Researcher: The target is a bromodomain-containing protein: TNDHVPRIILMEMEAHADAWPFLEPVNPRLVPGYRRIIKNPMDFLTMRERLLQGAYCSCDEFAADAQLVFNNCELFNEDTSEVGMAGHSMRRFFESRWAEFYSNKDK

The starting binder is a nanobody: QLQLVESGGGLVQAGGSMRLSCAASGSISKYLIGWHRQAPGKQRELVAAIRRSVTQYDDSVKGRFTISRDNTKNTVYLQMNSLKVEDTAVYYCARLDISGYYEYYYWGQGTQVTVSS

Predicted complex (target, then binder):
Amino acid sequence: TNDHVPRIILMEMEAHADAWPFLEPVNPRLVPGYRRIIKNPMDFLTMRERLLQGAYCSCDEFAADAQLVFNNCELFNEDTSEVGMAGHSMRRFFESRWAEFYSNKDK
Amino acid sequence: QLQLVESGGGLVQAGGSMRLSCAASGSISKYLIGWHRQAPGKQRELVAAIRRSVTQYDDSVKGRFTISRDNTKNTVYLQMNSLKVEDTAVYYCARLDISGYYEYYYWGQGTQVTVSS
């Protein structure tokens, strides 16, 4: 499976103004309850490492990790909090870019 | 004052199914709600959580348990399938209020689930 699209989209997410909560793993020492509530943490740095190591066997696996970042954020944070809003913004950005690449693949 | 009341527990044979209910005295629609369990001699652990449409499961129950909610009834459900003796525990519903660096729990009284071999 080609990792060209994941590399582009991850770079764009890392550079996005609302990416700040997701650039590195959440530090559970600083965030009470996180380890107990979020069973499968994910973040953009971990995704970057997996991409560089060739760990994504398909683009769908990459997309699943991206959605995991946003699902964890939605589960843990209120929608109106700064972090909650950033998560919704980043999901909208990801889904828009994903659709642009894959809605045009038959043309 | 929010109250949570669990029901639906009881005795069931291994391989069987059971649905637990958590009735809230107030709205739950935007809150993080979790089902937790505590087996004898063990610490209470979160097994399933829901906020709006997002769900998460502990690995030990993934694929067997399903958390869901009915906001019109202010009720959260835990559907438990393919039950194992290891699932025997008191099951607790909780609303988890997480605000910044603080966390608050509103617990129900619990319902016993016993899985017999």

Where do they meet?

Modeller: All structures and changes in binding here are predictions, not measurements. Numbering is sequential along each chain, with no antibody scheme. Binder L32, L96 and I98 cover a hydrophobic patch formed by target I37, L75 and F76. In CDR2, R51 and Q56 hydrogen-bond to the target backbone. Binder R52, D58 and E103 form salt bridges with target D79, K39 and R36, respectively. Each design modifies the template, the best sequence so far.

Researcher: With L32V/R51Y/Y57F, does the binder hold on any differently?

Modeller: Yes, its predicted hold is far weaker, with no reliable pose. The mutations shorten L32, which touches target I37 and L75, and remove the arginine bonding to the backbone of target E74, L75 and F76. Binder Y57 has no stable contact. The effects cannot be separated.

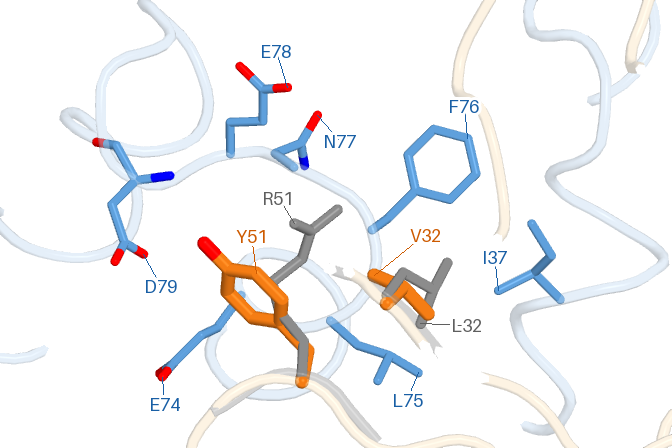
R51Y and L32V overlaid on the earlier pose, with old side chains gray, new ones orange, and target residues, including I37 and L75, blue. Each close-up shows one of several predicted models, with close polar atoms joined by dashes; the text counts only contacts that most of the models share.

Researcher: How does I50L/R52P/I98L affect recognition?

Modeller: Predicted recognition suffers greatly, and no convincing complex forms. Binder I50 only grazes target L75, but proline removes the salt bridge to target D79 and may distort CDR2, while I98L reshapes a side chain resting on target I37 and F76.

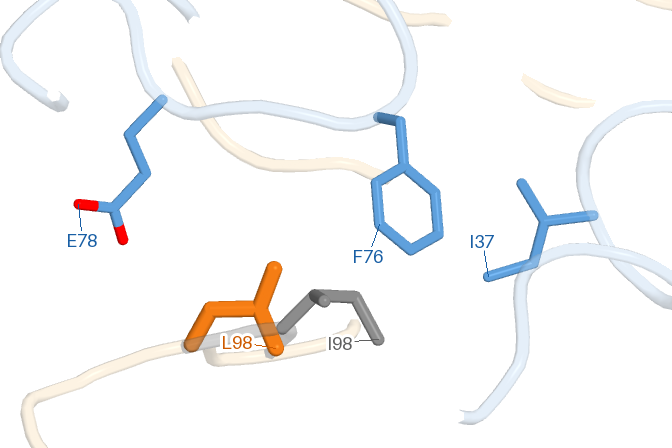
I98L overlaid on the earlier pose, near target I37 and F76.

Researcher: Would swapping the template for K30G/V54I improve binding?

Modeller: Yes, a predicted improvement, and it becomes the template. Position 30 in CDR1 has no lasting contact either way, and isoleucine meets target N71, E74 and L75 just as valine does. The contacts don't explain the gain.

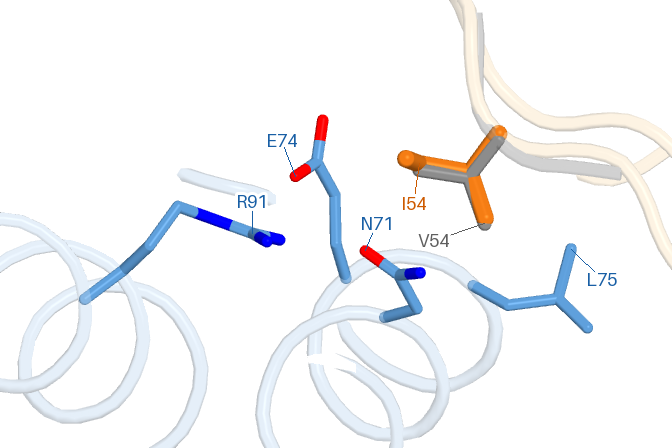
V54I beside target N71, E74 and L75.

Researcher: Is I98F beneficial, detrimental or neutral?

Modeller: Detrimental in the prediction, so it is dropped. The ring in CDR3 keeps target I37 and F76 and adds P32 and G33, while binder Y105 gains a hydrogen bond to target R36. However, binder Q56 loses its bond to the target I37 backbone, which may offset those additions.

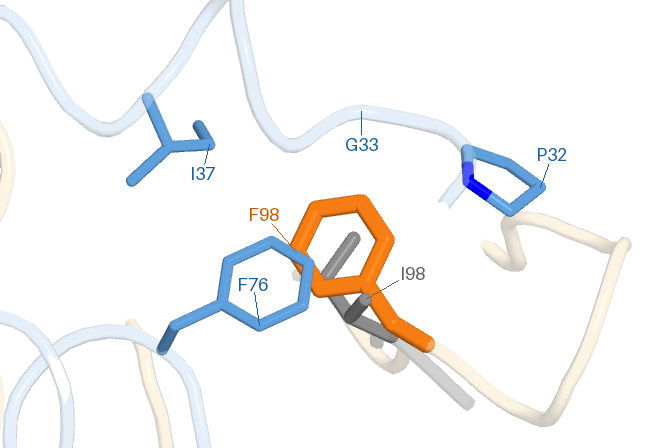
I98F among target P32, G33, I37 and F76.

Researcher: Does I50L/R51H/G100I change the binder's hold?

Modeller: Yes, the modelled hold falls sharply, leaving no dependable pose. Binder I50 and G100 only brush target L75 and P32. Histidine probably cannot reach the backbone sites that R51 uses, although this design doesn't isolate that mutation.

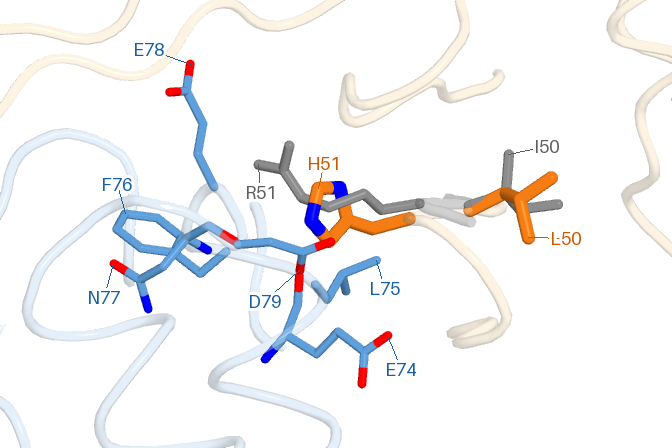
R51H and I50L overlaid on the earlier pose, beside target E74 through D79.

Researcher: What does Y31K/R52N/I54V do to recognition?

Modeller: Predicted recognition improves, making this the template. Binder N52 trades arginine's salt bridge for hydrogen bonds to target E74 and D79, so a short amide may fit well between these acids. Credit is uncertain, since position 31 also changes, without stable contacts, and position 54 returns to valine with the same partners.

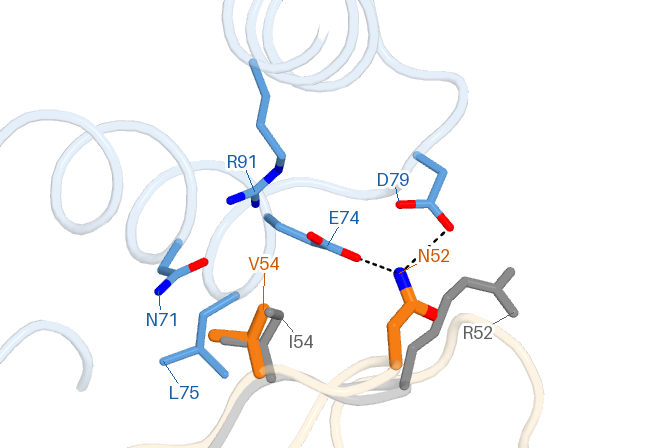
I54V and R52N near target N71, E74, L75 and D79.

Researcher: Would I98F improve on this template?

Modeller: Yes, here it is a computed improvement and is carried forward. Phenylalanine retains target I37 and F76 and adds G33, while binder E103 gains packing against target P32. This time no hydrogen bond is lost. The ring's value appears to depend on the surrounding sequence.

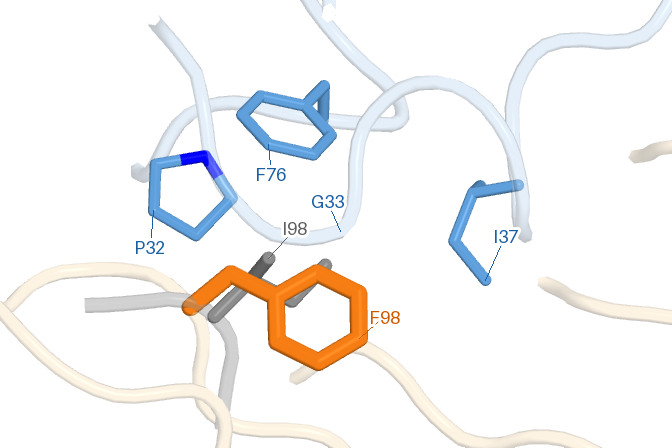
I98F beside target P32, G33, I37 and F76.

Researcher: Which label fits L32I/Y101M: beneficial, detrimental or neutral?

Modeller: Strongly detrimental, as modelled. Binder residue 32 keeps target L75 but loses I37, and binder V54 loses target L75. Methionine also gives up tyrosine's faint contact with target P32. Despite gains at binder L46 and Q56, the hydrophobic patch seems less well covered.

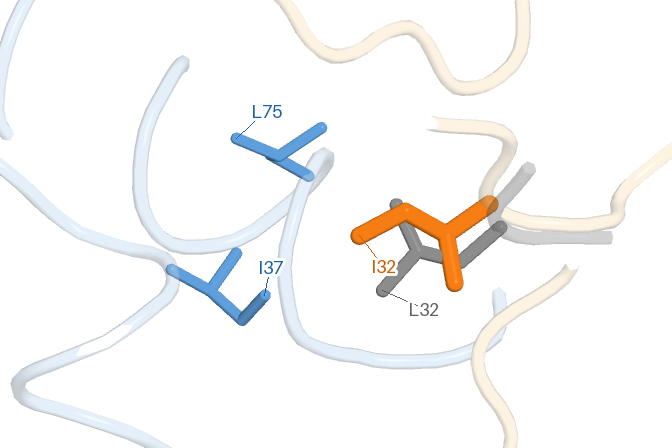
L32I beside target I37 and L75.

Researcher: If we swap in R51N/F98M, does the hold change?

Modeller: Yes, it is predicted to be much weaker, with no trustworthy pose. Asparagine lacks the reach of R51, which now bonds to the target backbone from E74 through N77. Methionine removes the ring lying against target G33, I37 and F76. Either loss could matter.

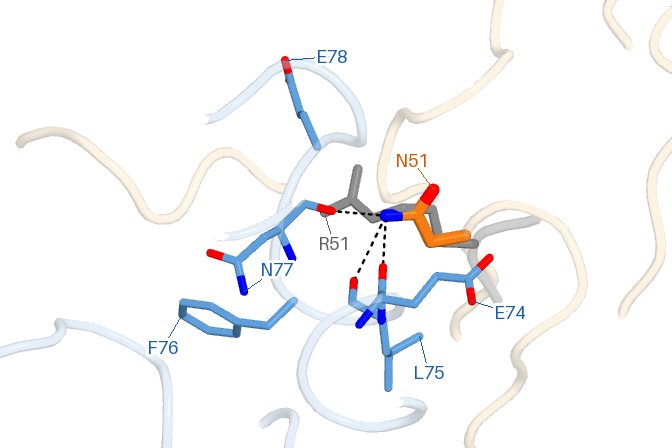
R51N with target E74 through E78.

Researcher: How is recognition affected by Q56T?

Modeller: It suffers badly in the prediction. Glutamine in CDR2 lies against both target K39 and L75, whereas threonine keeps only L75. The shorter, branched side chain probably cannot span these two stretches of the target.

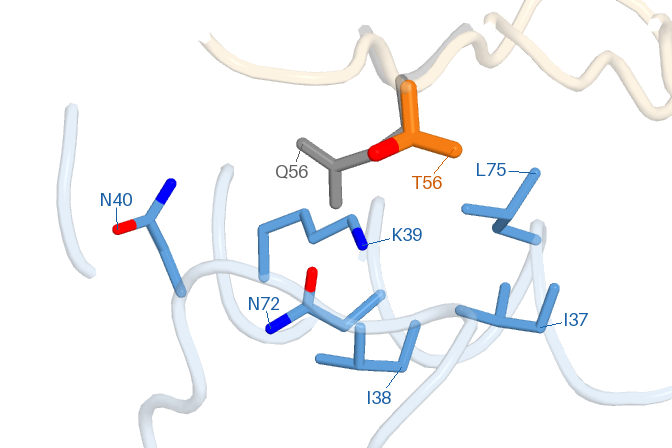
Q56T near target K39 and L75.

Researcher: Would Q56G/Y101S be a step up from the template?

Modeller: No, a large predicted setback. Glycine loses target K39 and scarcely reaches L75, while serine loses a light touch on target P32. Binder D58 gains a salt bridge to target K39, but binder L32 and E103 lose some packing. This again suggests that position 56 needs reach.

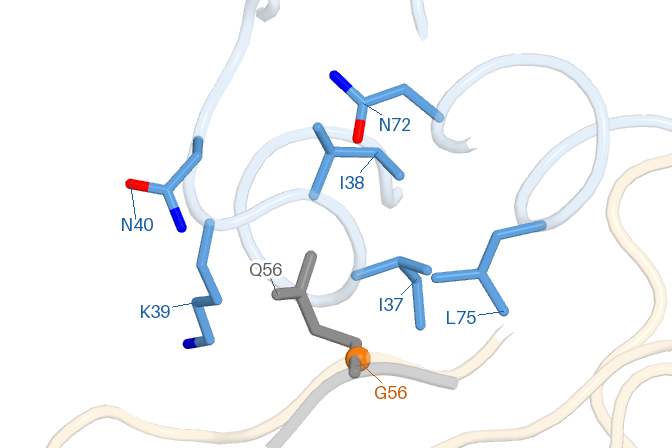
Q56G near target K39 and L75.

Researcher: How would you label R51K?

Modeller: Highly detrimental to predicted binding. Lysine keeps backbone bonds to target E74 and N77 and adds a salt bridge to D79, but loses the bonds to L75 and F76. Binder L32 also loses target I37, though binder Q56 gains a bond there. Charge alone seems insufficient: arginine's broad guanidinium group can donate hydrogen bonds to more backbone oxygens at once.

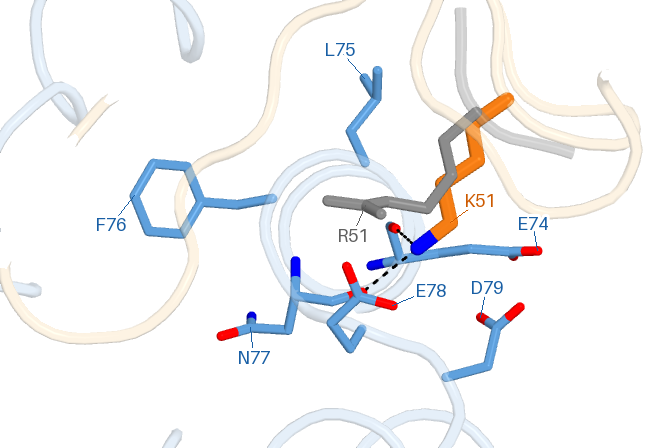
R51K beside target E74 through D79.

Researcher: Does F98V/Y105A hold the target any differently?

Modeller: Yes, its computed hold weakens. Valine touches target F76 and E78 but no longer G33 or I37, and alanine drops a marginal contact with target R36. Binder E103 also loses target P32 and G33, suggesting that the larger side chains help seat CDR3.

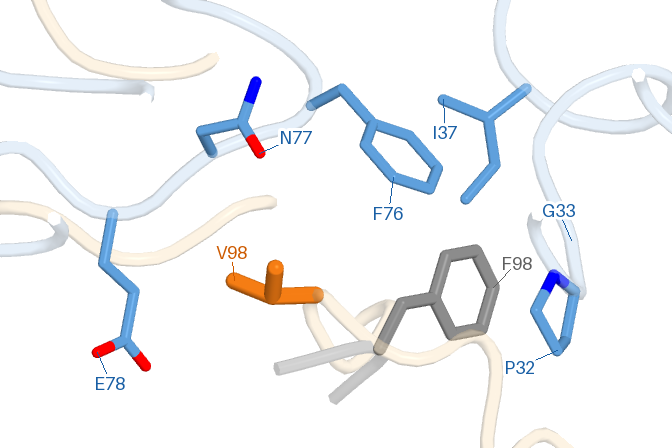
F98V among target G33, I37, F76 and E78.

Researcher: What is the effect of D97S on recognition?

Modeller: Predicted recognition suffers. Serine removes a negative charge near target E78, which would ordinarily help, but binder L32 loses target I37, and binder E103 loses packing against target P32 and G33. The aspartate may support the shape of CDR3.

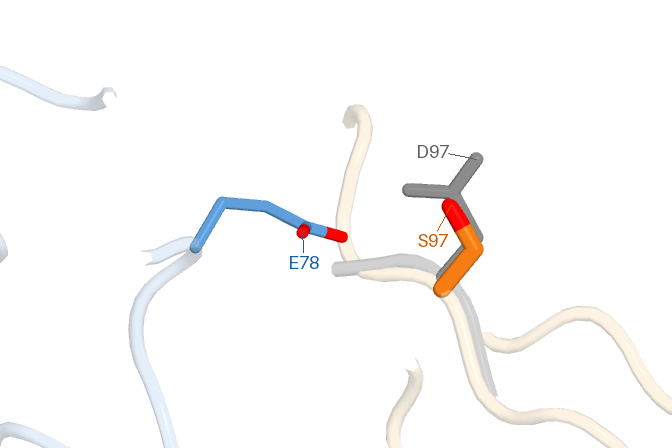
D97S near target E78.

Researcher: Would replacing the template with F98I/Y101S help?

Modeller: No, a setback is predicted. Isoleucine keeps target I37 and F76 but loses G33, while serine skims target P32 much as tyrosine does. Losing the ring at 98 is a plausible cause, though not an isolated one.

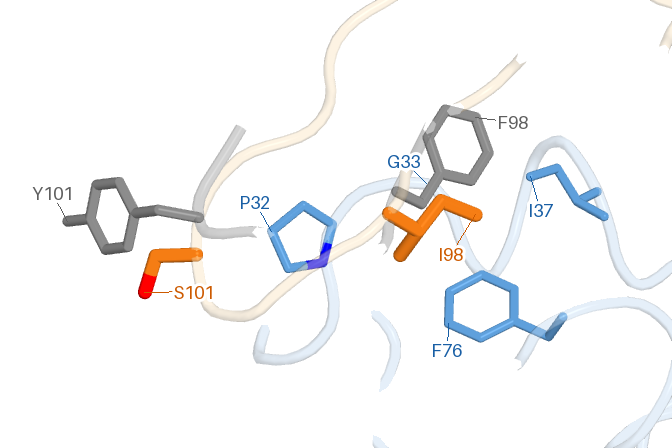
F98I and Y101S near target P32, G33, I37 and F76.

Researcher: Beneficial, detrimental or neutral for Q56V/F98G/E103D?

Modeller: Severely detrimental in the model, which finds no credible pose. Three contacting side chains shrink together: Q56 against target K39 and L75, F98 on the hydrophobic patch, and E103, the partner of target R36. Aspartate keeps the charge but may fall short.

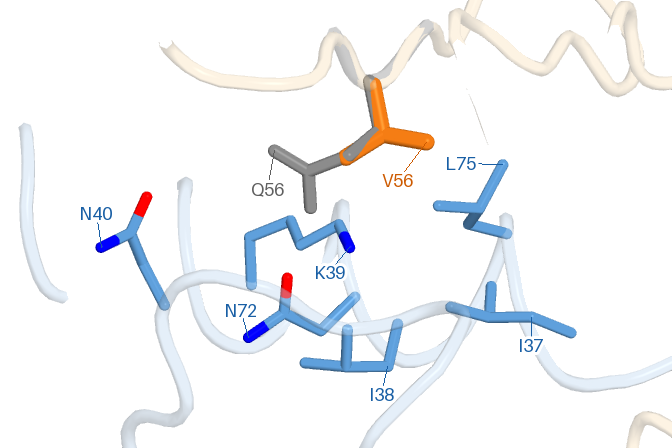
Q56V with target K39 and L75.

Researcher: With A49K/R51E/V54W, is the hold any different?

Modeller: Yes, the expected hold is far poorer, and the pose is unresolved. Glutamate cannot donate R51's hydrogen bonds to the target backbone. Lysine and tryptophan may also crowd target L75, which binder A49 grazes and V54 rests against.

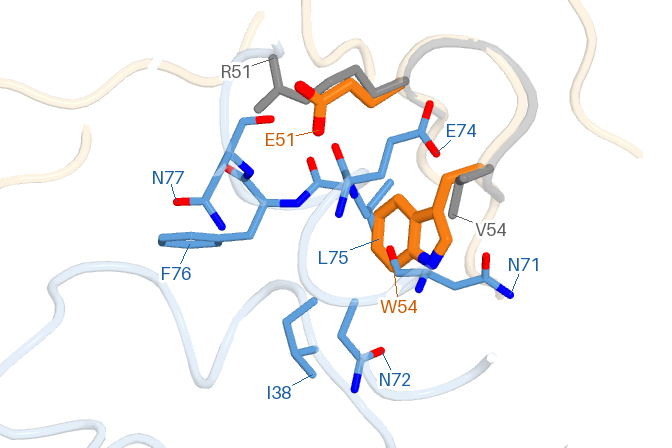
R51E and V54W overlaid on the earlier pose, near target N71, E74, L75 and F76.

Researcher: How does recognition respond to N52Y/V54M?

Modeller: It is predicted to suffer greatly. Tyrosine contacts target D79 and bonds to its backbone, but loses the bond to target E74. Methionine keeps valine's partners. Binder R51 also loses its bond to target E74, and binder L32 loses target L75, so the added bulk may displace neighbours.

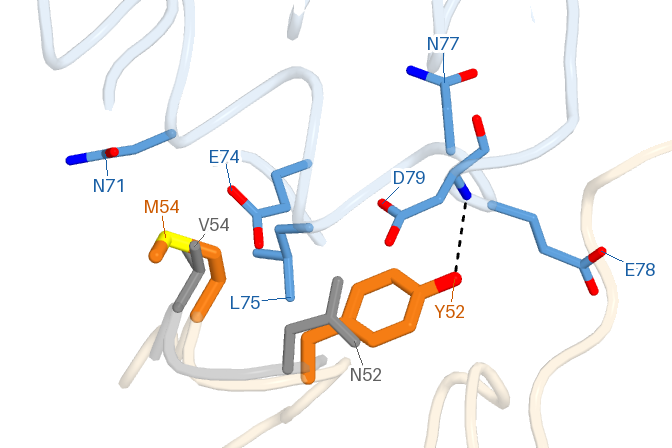
V54M and N52Y beside target N71, E74, L75 and D79.

Researcher: Would L32F/N52R/F98I improve on the template?

Modeller: No, a major computed setback, without a reliable pose. R52 and I98 replace the amide bonding to target E74 and D79 and the ring reaching target G33. Both allow a pose in the starting design, so L32F crowding target I37 and L75 is a reasonable suspicion.

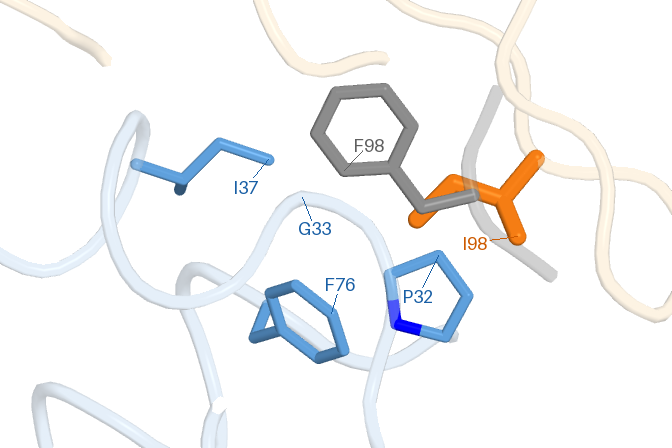
F98I with target P32, G33, I37 and F76.

Researcher: Which design is best overall?

Modeller: K30G/Y31K/R52N/I98F, with a confidently modelled interface and far better predicted binding than the start: QLQLVESGGGLVQAGGSMRLSCAASGSISGKLIGWHRQAPGKQRELVAAIRNSVTQYDDSVKGRFTISRDNTKNTVYLQMNSLKVEDTAVYYCARLDFSGYYEYYYWGQGTQVTVSS

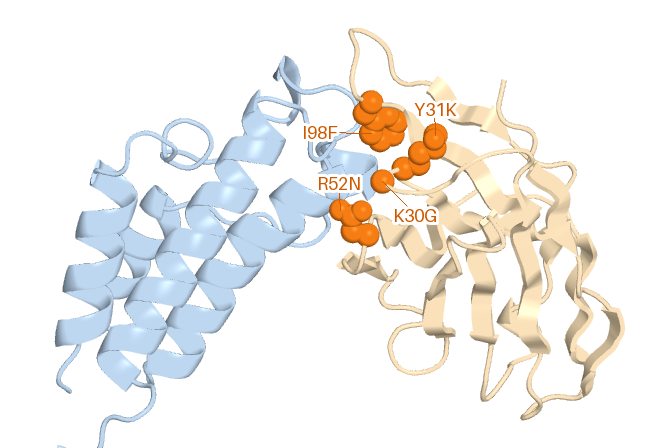
The final complex, with the target pale blue, the binder pale orange and side chains that differ from the start as orange spheres.

Researcher: What does this target want from a binder?

Modeller: The predictions favor arginine at binder position 51, bonding to the target backbone from E74 through N77, and glutamine at 56, spanning target K39 and L75. Single mutations support both. They also favor phenylalanine at 98 against target G33, I37 and F76, though only once Y31K/R52N/I54V is in place.

With less direct evidence, they favor leucine at 32 across target I37 and L75, a compact hydrophobic residue at 54, a small amide at 52 between target E74 and D79, and glutamate at 103 facing target R36. Binder D59 and R95 add salt bridges to target K39 and E78.

They argue against replacing binder R51, even with lysine, shortening Q56, or adding bulk at 52 and 54 together. Binder D97 also fares better than serine despite its acidic neighbour, so an apparent repulsion is not always worth removing.